Side-chain substitutions in a nanobody against a TonB C-terminal domain-containing protein

The starting design is a nanobody modelled with all three CDR loops against its target, a TonB C-terminal domain-containing protein from Halorhodospira. Every structure and binding effect here is computed, not measured.

Target sequence: MDQEREAQRQQQLDDERQRLQQERQQAEEQQRLEGLQNRYMRAIADSVESSWSRPRGTPEGLEAVIRVSFTRDGTVRRVEVVDGSGDSGFDRSVEQAVHRASPVPFPDSDEAALQQRMSTITFRFAPDRS

Starting nanobody: EVQLVESGGGLVQPGGSLRLSCVGSGRTFNIVAWGWYRQAPGQEPEFLARIITARSIDYADSVKGRFTISRDLAKSTVYLQMDYLKPEDTAVYYCNADLGVPPDEAWGQGTQVTVSS

Computed backbone of the complex, before any changes:
């Protein structure tokens, strides 16, 4: 009877220790994935900016918000201007830059969950904001 | 990783004005839209305003013409100018940011606005 209570108490302590360890591991993995996602988002934005050519005669300070979808290898599938700049030449130049940046830096199969999460992203393109 | 902090709330008389600020910090480079919401005790949160770009600003009908959202991208700050305040504007006001990868968003802790006669 006393041995059964002690064994049950020890099992409860072991279960709690395992639960706490799992929670710590999950938090560390989530932070790692968030960091990796942010690195890819920045790399994609930089790749688009590097591929962008400013159209002649457009005002400075324009911005657009763009939604882009990708295949698993980072090939651009679709580009949508979610909120344009008010200047159609600028907006078209941004779409062209996205296509020229294809394939973008993108998570590979080692990060399948992140690949899926980033299959469609939205970002702001504001080249004069630096 | 994105943190939003509201300020500028307080007590004001009916007909008065307040300007709320919301400063973003951390990994703010991918904030694609900012918004303001409010919640009075015992009520559901109410959308007030959203800004995506200077050309894409939406307001709730209840505040259109009285409230103005604006932003300063260099300071990662969004503002809500509130004019002609009424007792029914009394609430906690919250700042929100859309982070560009659904459903990622950030919320501030809120700032109290009290409009009393």
């Amino acid at each position: 009877m006393d041995q059964e209570r002690e064994a049950q108490r020890q099992q409860q302590l072991d279960d709690e220790r395992q639960r706490l360890q799992q929670e710590r591991q999950q938090a560390e993995e989530q932070q790692r994935l968030e960091g990796l996602q942010n690195r890819y988002m920045r790399a994609i934005a930089d790749s688009v900016e590097s591929s962008w050519s400013r159209p002649r005669g457009t005002p400075e300070g324009l911005e657009a918000v763009i939604r882009v979808s990708f295949t698993r290898d980072g090939t651009v599938r679709r580009v949508e201007v979610v909120d344009g700049s008010g200047d159609s030449g600028f907006d078209r130049s941004v779409e062209q830059a996205v296509h020229r940046a294809s394939p973008v830096p993108f998570p590979d199969s080692d990060e399948a969950a992140l690949q899926q999460r980033m299959s469609t992203i939205t970002f702001r393109f504001a080249p004069d904001r630096s | 990783e994105v943190q939003l902090v509201e300020s500028g709330g307080g007590l004001v008389q009916p007909g008065g004005s307040l300007r709320l600020s919301c400063v973003g910090s951390g990994r703010t480079f991918n904030i694609v839209a900012w918004g303001w919401y409010r919640q009075a005790p015992g009520q559901e949160p109410e959308f007030l305003a959203r800004i995506i770009t200077a050309r894409s600003i939406d307001y709730a009908d209840s505040v259109k013409g009285r409230f103005t959202i604006s932003r300063d991208l260099a300071k990662s700050t969004v503002y809500l100018q509130m004019d002609y305040l009424k007792p029914e504007d009394t609430a906690v006001y919250y700042c929100n940011a859309d982070l560009g990868v659904p459903p990622d968003e950030a919320w501030g802790q809120g700032t109290q606005v009290t409009v009393s006669s």

Numbering runs sequentially along each chain and follows no antibody scheme. The binder's CDR1 lies across a target helix bearing N38, M41 and R42 and reaches the strand bearing T122. CDR2 meets the target around E63, V65 and D83. CDR3 makes a backbone hydrogen bond with target T122 and touches the helical residues Q37, M41 and R117. This design is the first running best.

1. What does F29→L in CDR1 do? Prediction: binding is much weaker. The binder's phenylalanine rests against target N38, M41 and R42, whereas the leucine variant has no reliable placement. Leucine is hydrophobic too, but may be too small to cover this stretch of helix. F29 stays.

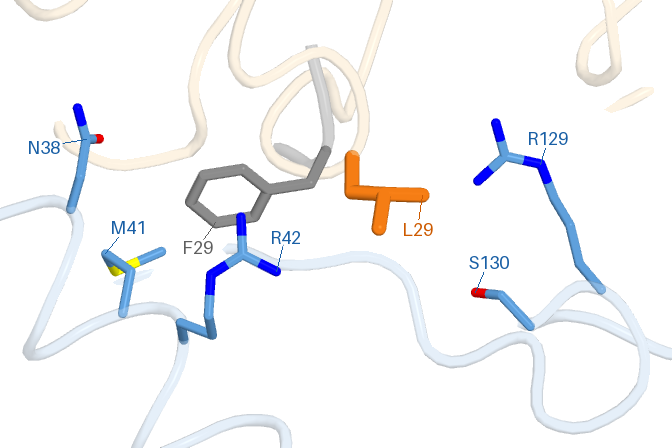
F29→L near target N38, M41 and R42, with the old side chain gray, the new one orange and target residues blue. Here and below, any dashes link polar atoms that lie close in one sampled model; some don't hold up in repeat predictions, and the text doesn't count them.

2. How does I31→V in CDR1 fare? Prediction: it greatly destabilizes the complex, leaving the binder's position uncertain. The isoleucine only grazes target R124, so contacts do not explain the cost of losing one methyl group. I31 stays.

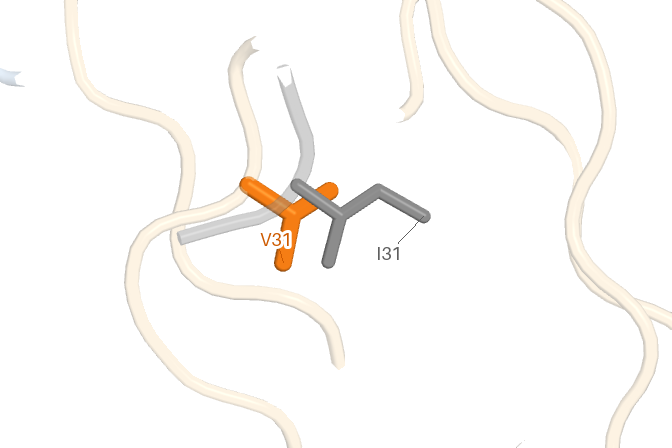
I31→V, with no target residue near enough to draw.

3. What follows from T53→D in CDR2? Prediction: binding is far weaker. The binder's threonine sits against target E63 and D83, hydrogen-bonding to D83 through both backbone and side chain. With aspartate, no dependable pose emerges, plausibly because a negative charge replaces a hydrogen-bond donor beside two acids. T53 stays.

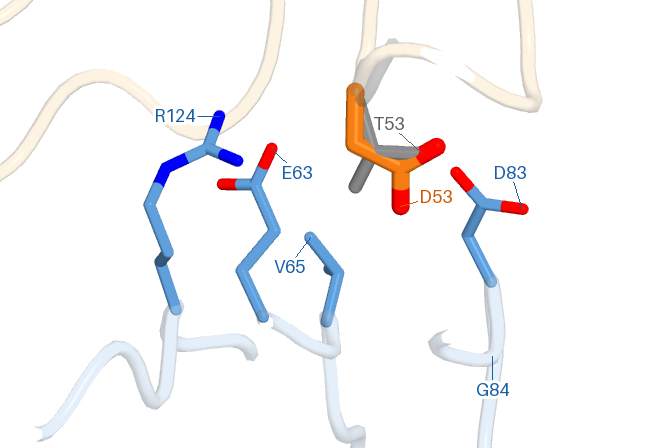
T53→D laid onto the earlier design's pose, near target E63, V65, D83 and R124.

4. What is the effect of S56→Y in CDR2? Prediction: the complex is strongly destabilized. The binder's small serine touches target D83, while the tyrosine variant cannot be placed with confidence. Both carry a hydroxyl, so the ring's bulk is the likelier problem. S56 stays.

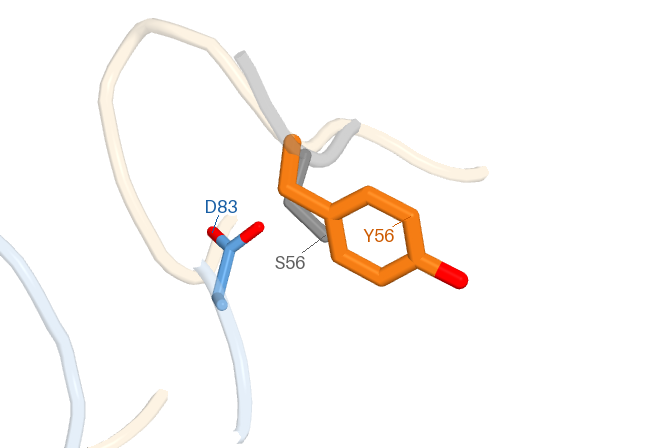
S56→Y laid onto the earlier design's pose, beside target D83.

5. What happens with T53→K in CDR2? Prediction: binding weakens sharply, and the pose becomes uncertain. A positive charge might seem to suit target E63 and D83, but long, flexible lysine probably cannot reproduce threonine's close hydrogen bonding to D83. With both charges faring badly, fit appears to matter more than charge. T53 is kept.

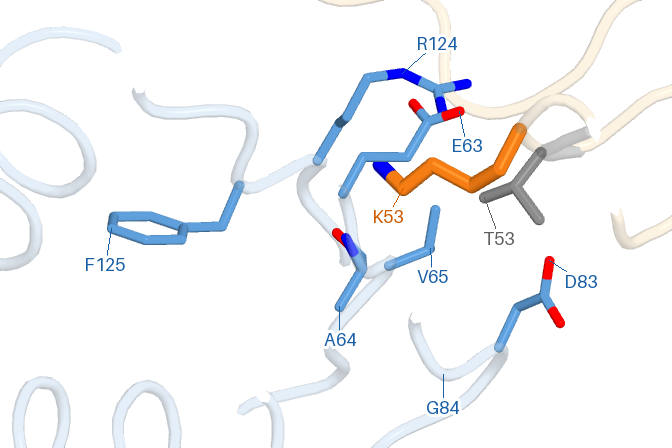
T53→K laid onto the earlier design's pose, near target E63, V65, D83 and R124.

6. How does the complex respond to I52→D in CDR2? Prediction: it is much less stable, with no well-defined arrangement. The binder's isoleucine lies against target V65 and D83. Aspartate would remove a hydrophobic partner for the valine and bring like charges together, and either could account for the loss. I52 stays.

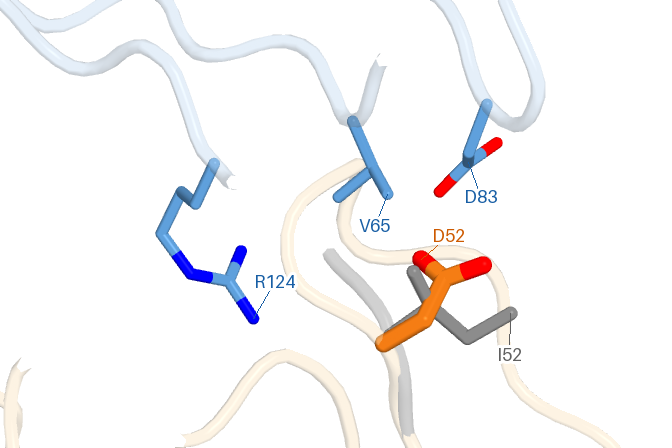
I52→D laid onto the earlier design's pose, near target V65, D83 and R124.

7. What comes of F29→Y in CDR1? Prediction: binding is stronger. Phenylalanine simply leans on target N38, M41 and R42. Tyrosine still lies against R42 and now hydrogen-bonds to it and to the backbone of N38. A ring with a polar tip seems suited to this partly polar helix face. This variant becomes the running best.

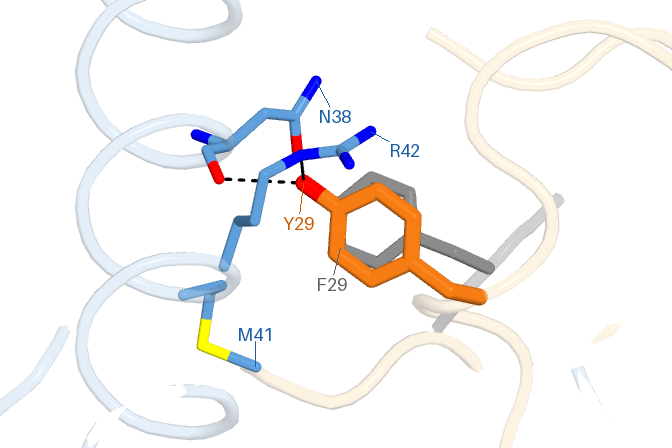
F29→Y beside target N38, M41 and R42.

8. What does Y29→Q in CDR1 do? Prediction: it destabilizes the complex by a wide margin. The tyrosine's bonds to target N38 and R42 give way to an unresolved pose. Glutamine can also form hydrogen bonds, which suggests that polarity without the ring is insufficient. Y29 stays.

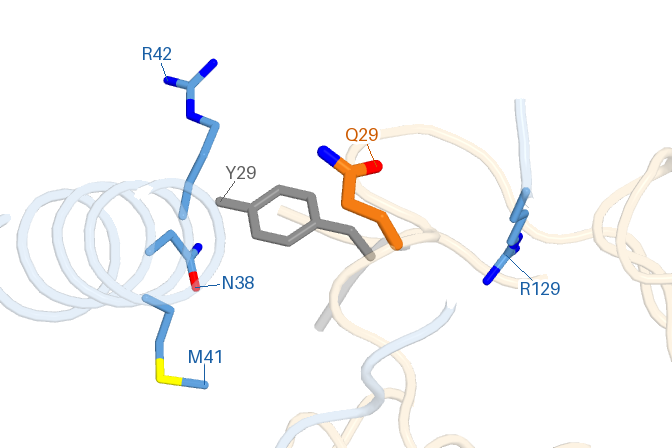
Y29→Q near target N38, M41, R42 and R129.

9. How does S56→N in CDR2 fare? Prediction: it stabilizes the complex. In the running best, the serine scarcely reaches target D83, whereas asparagine sits against it and forms a hydrogen bond. The amide probably supplies enough reach without tyrosine's bulk. Elsewhere, binder V101 gains contact with target I121, and the backbone of binder P102 bonds to target Q37. Binder R55 leaves target S85, and target R117 loses both its contact with V101 and its salt bridge to binder D104. N56 is carried forward.

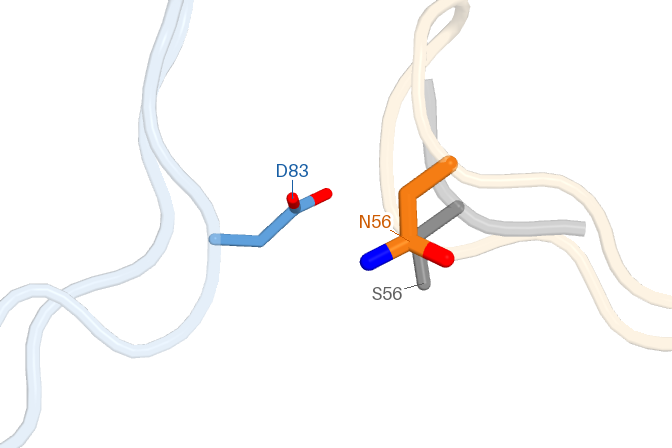
S56→N beside target D83.

10. What follows from D98→Q in CDR3? Prediction: binding is much weaker, and no trustworthy pose remains. The aspartate has no lasting contact with the target, so the interface offers no explanation. It may help shape the binder's own loop. D98 stays.

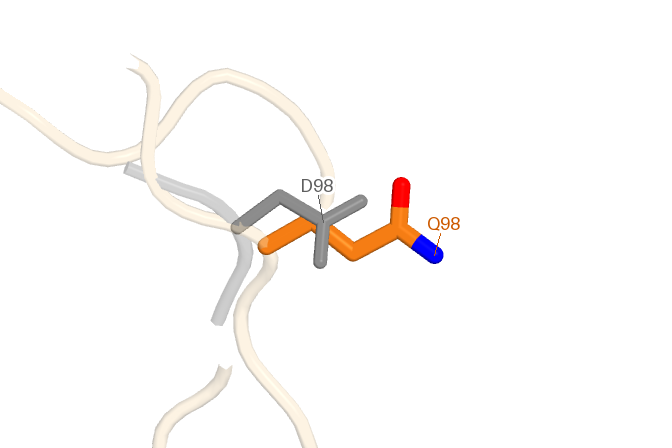
D98→Q, with no target residue within drawing range.

11. What does Y29→Q do now that the binder carries N56? Prediction: the complex is again greatly destabilized. Tyrosine here bonds to the backbone of target N38 and rests on R42, while the glutamine variant has no settled position. The CDR2 substitution apparently cannot compensate for the missing ring. Y29 is kept.

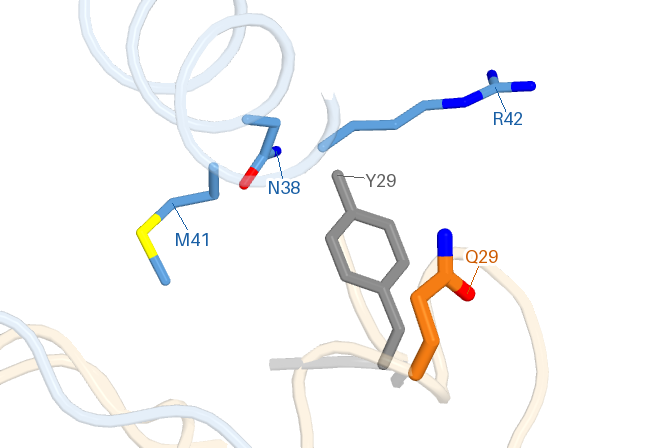
Y29→Q near target N38, M41 and R42.

12. What is the effect of I31→Y in CDR1? Prediction: binding is much stronger. Isoleucine only brushes target R124, whereas the tyrosine hydrogen-bonds to it through its backbone. Binder R55 regains target S85, and binder R27 leaves target N38. The new ring makes no direct contact, so its benefit may be indirect, perhaps through a CDR1 shape that larger side chains support. This variant is the new running best.

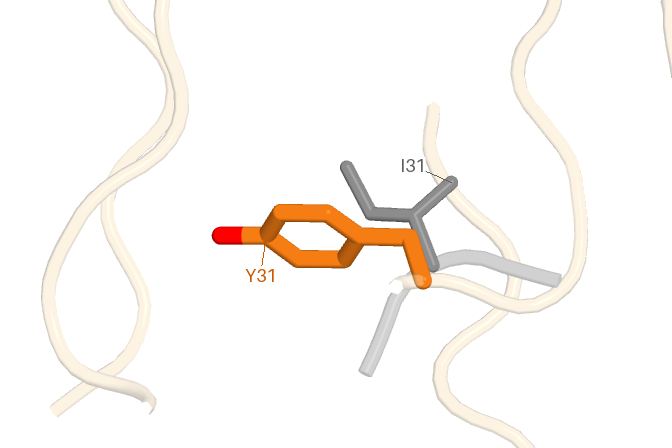
I31→Y, with no target residue close enough to show.

13. What happens with the reversal Y29→F in CDR1? Prediction: it strongly destabilizes the complex. Tyrosine now lies against target N38 and M41, but phenylalanine holds no steady contact. The pose shifts, and binder P102 loses contact with target R117. The hydroxyl seems to matter, although it has no hydrogen bond in this running best to explain why. Y29 stays.

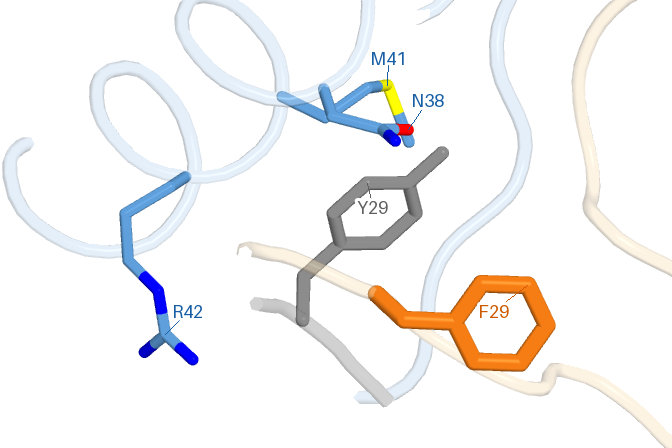
Y29→F near target N38, M41 and R42.

14. How does the complex respond to G100→S in CDR3? Prediction: binding is stronger. Serine keeps glycine's backbone-to-backbone hydrogen bond with target T122, adds a side-chain bond to that same backbone and touches target M41. A small hydroxyl group seems well matched to this strand's exposed backbone. Binder T28 also gains a bond to the backbone of target R129, and binder V101 meets target R117 and M118, while binder P102 lets go of target Q37 and R117. S100 joins the running best.

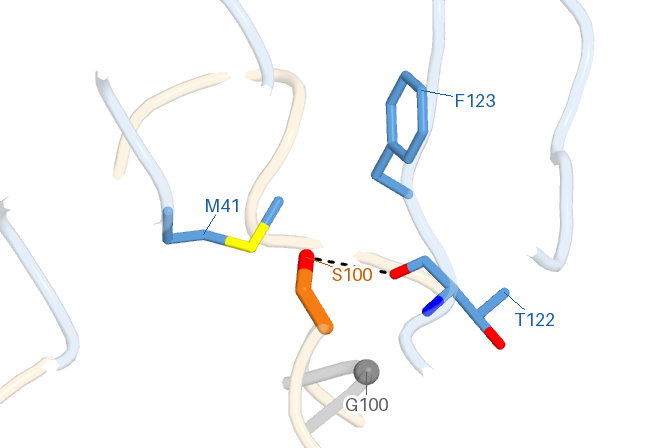
G100→S beside target M41, T122 and F123.

15. What comes of Y29→E in CDR1? Prediction: binding is far weaker. Tyrosine now nestles against target M41, R42, A45 and F123, with a backbone-to-backbone bond to R124. Glutamate retains only that bond and the A45 contact. Binder R27 gains contact with target R42, but binder T28 loses target R124 and R129, and binder D104 loses its bond to target Q37. A charge complementary to R42 apparently cannot replace the ring on this largely hydrophobic patch. Y29 stays.

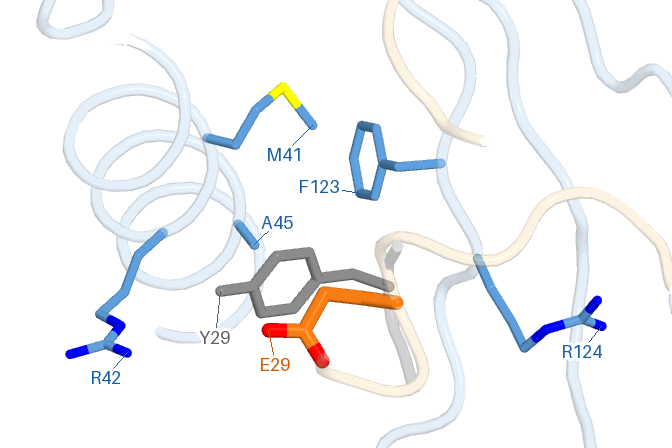
Y29→E among target M41, R42, A45, F123 and R124.

16. What does T28→N in CDR1 do? Prediction: binding is essentially unchanged. Asparagine preserves threonine's hydrogen bond to the backbone of target R129 but not its contact with target R124, and binder Y29 loses its backbone bond to R124. Either small polar residue seems adequate here. The running best keeps T28.

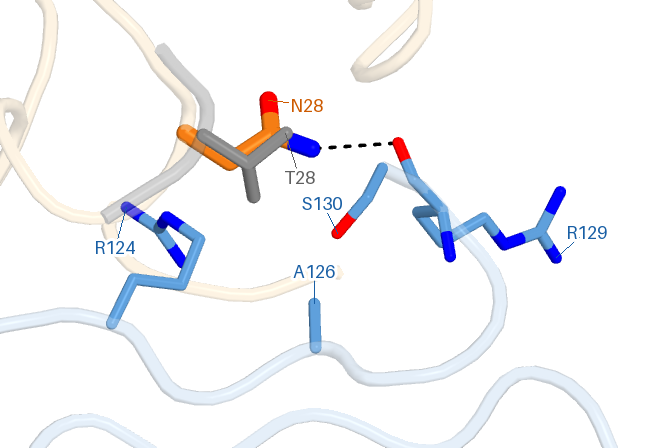
T28→N near target R124, A126, R129 and S130.

The best design overall is variant 14, carrying F29→Y/I31→Y/S56→N/G100→S. Its modelled interface is confident, and its predicted binding is much stronger than that of the starting design.

Final nanobody: EVQLVESGGGLVQPGGSLRLSCVGSGRTYNYVAWGWYRQAPGQEPEFLARIITARNIDYADSVKGRFTISRDLAKSTVYLQMDYLKPEDTAVYYCNADLSVPPDEAWGQGTQVTVSS

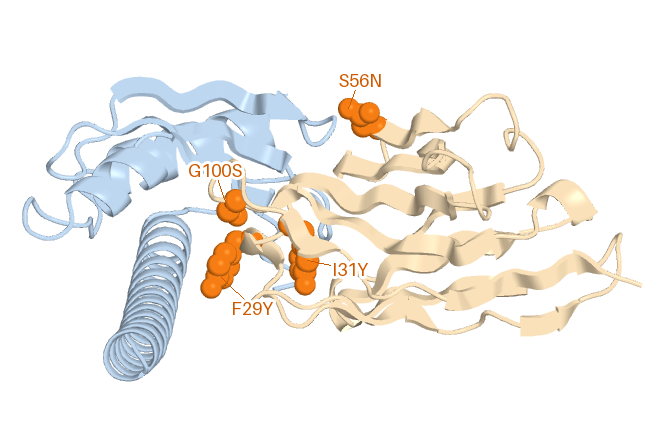
The whole final complex, with the target pale blue, the binder pale orange and the side chains that differ from the start as orange spheres.

Against this target, the predictions favor tyrosine at binder position 29, covering target M41, R42, A45 and F123. Leucine, glutamine, glutamate and a return to phenylalanine all cost heavily. Along the target strand from T122 to R124, they favor hydrogen bonds involving the backbone, made by binder residues 29, 31, 32, 52 and 100. A small hydroxyl side chain suits position 100, and tyrosine is preferred at 31, probably for indirect reasons.

Around target E63, V65 and D83, the predictions favor hydrophobic isoleucine at binder position 52 and compact, neutral hydrogen-bond donors, threonine at 53 and asparagine at 56. They disfavor aspartate at 52, either charge at 53 and a bulky ring at 56. Position 28 tolerates threonine or asparagine. They also caution against treating residues with little target contact as free to change, since valine at binder position 31 and glutamine at 98 both sharply weaken predicted binding.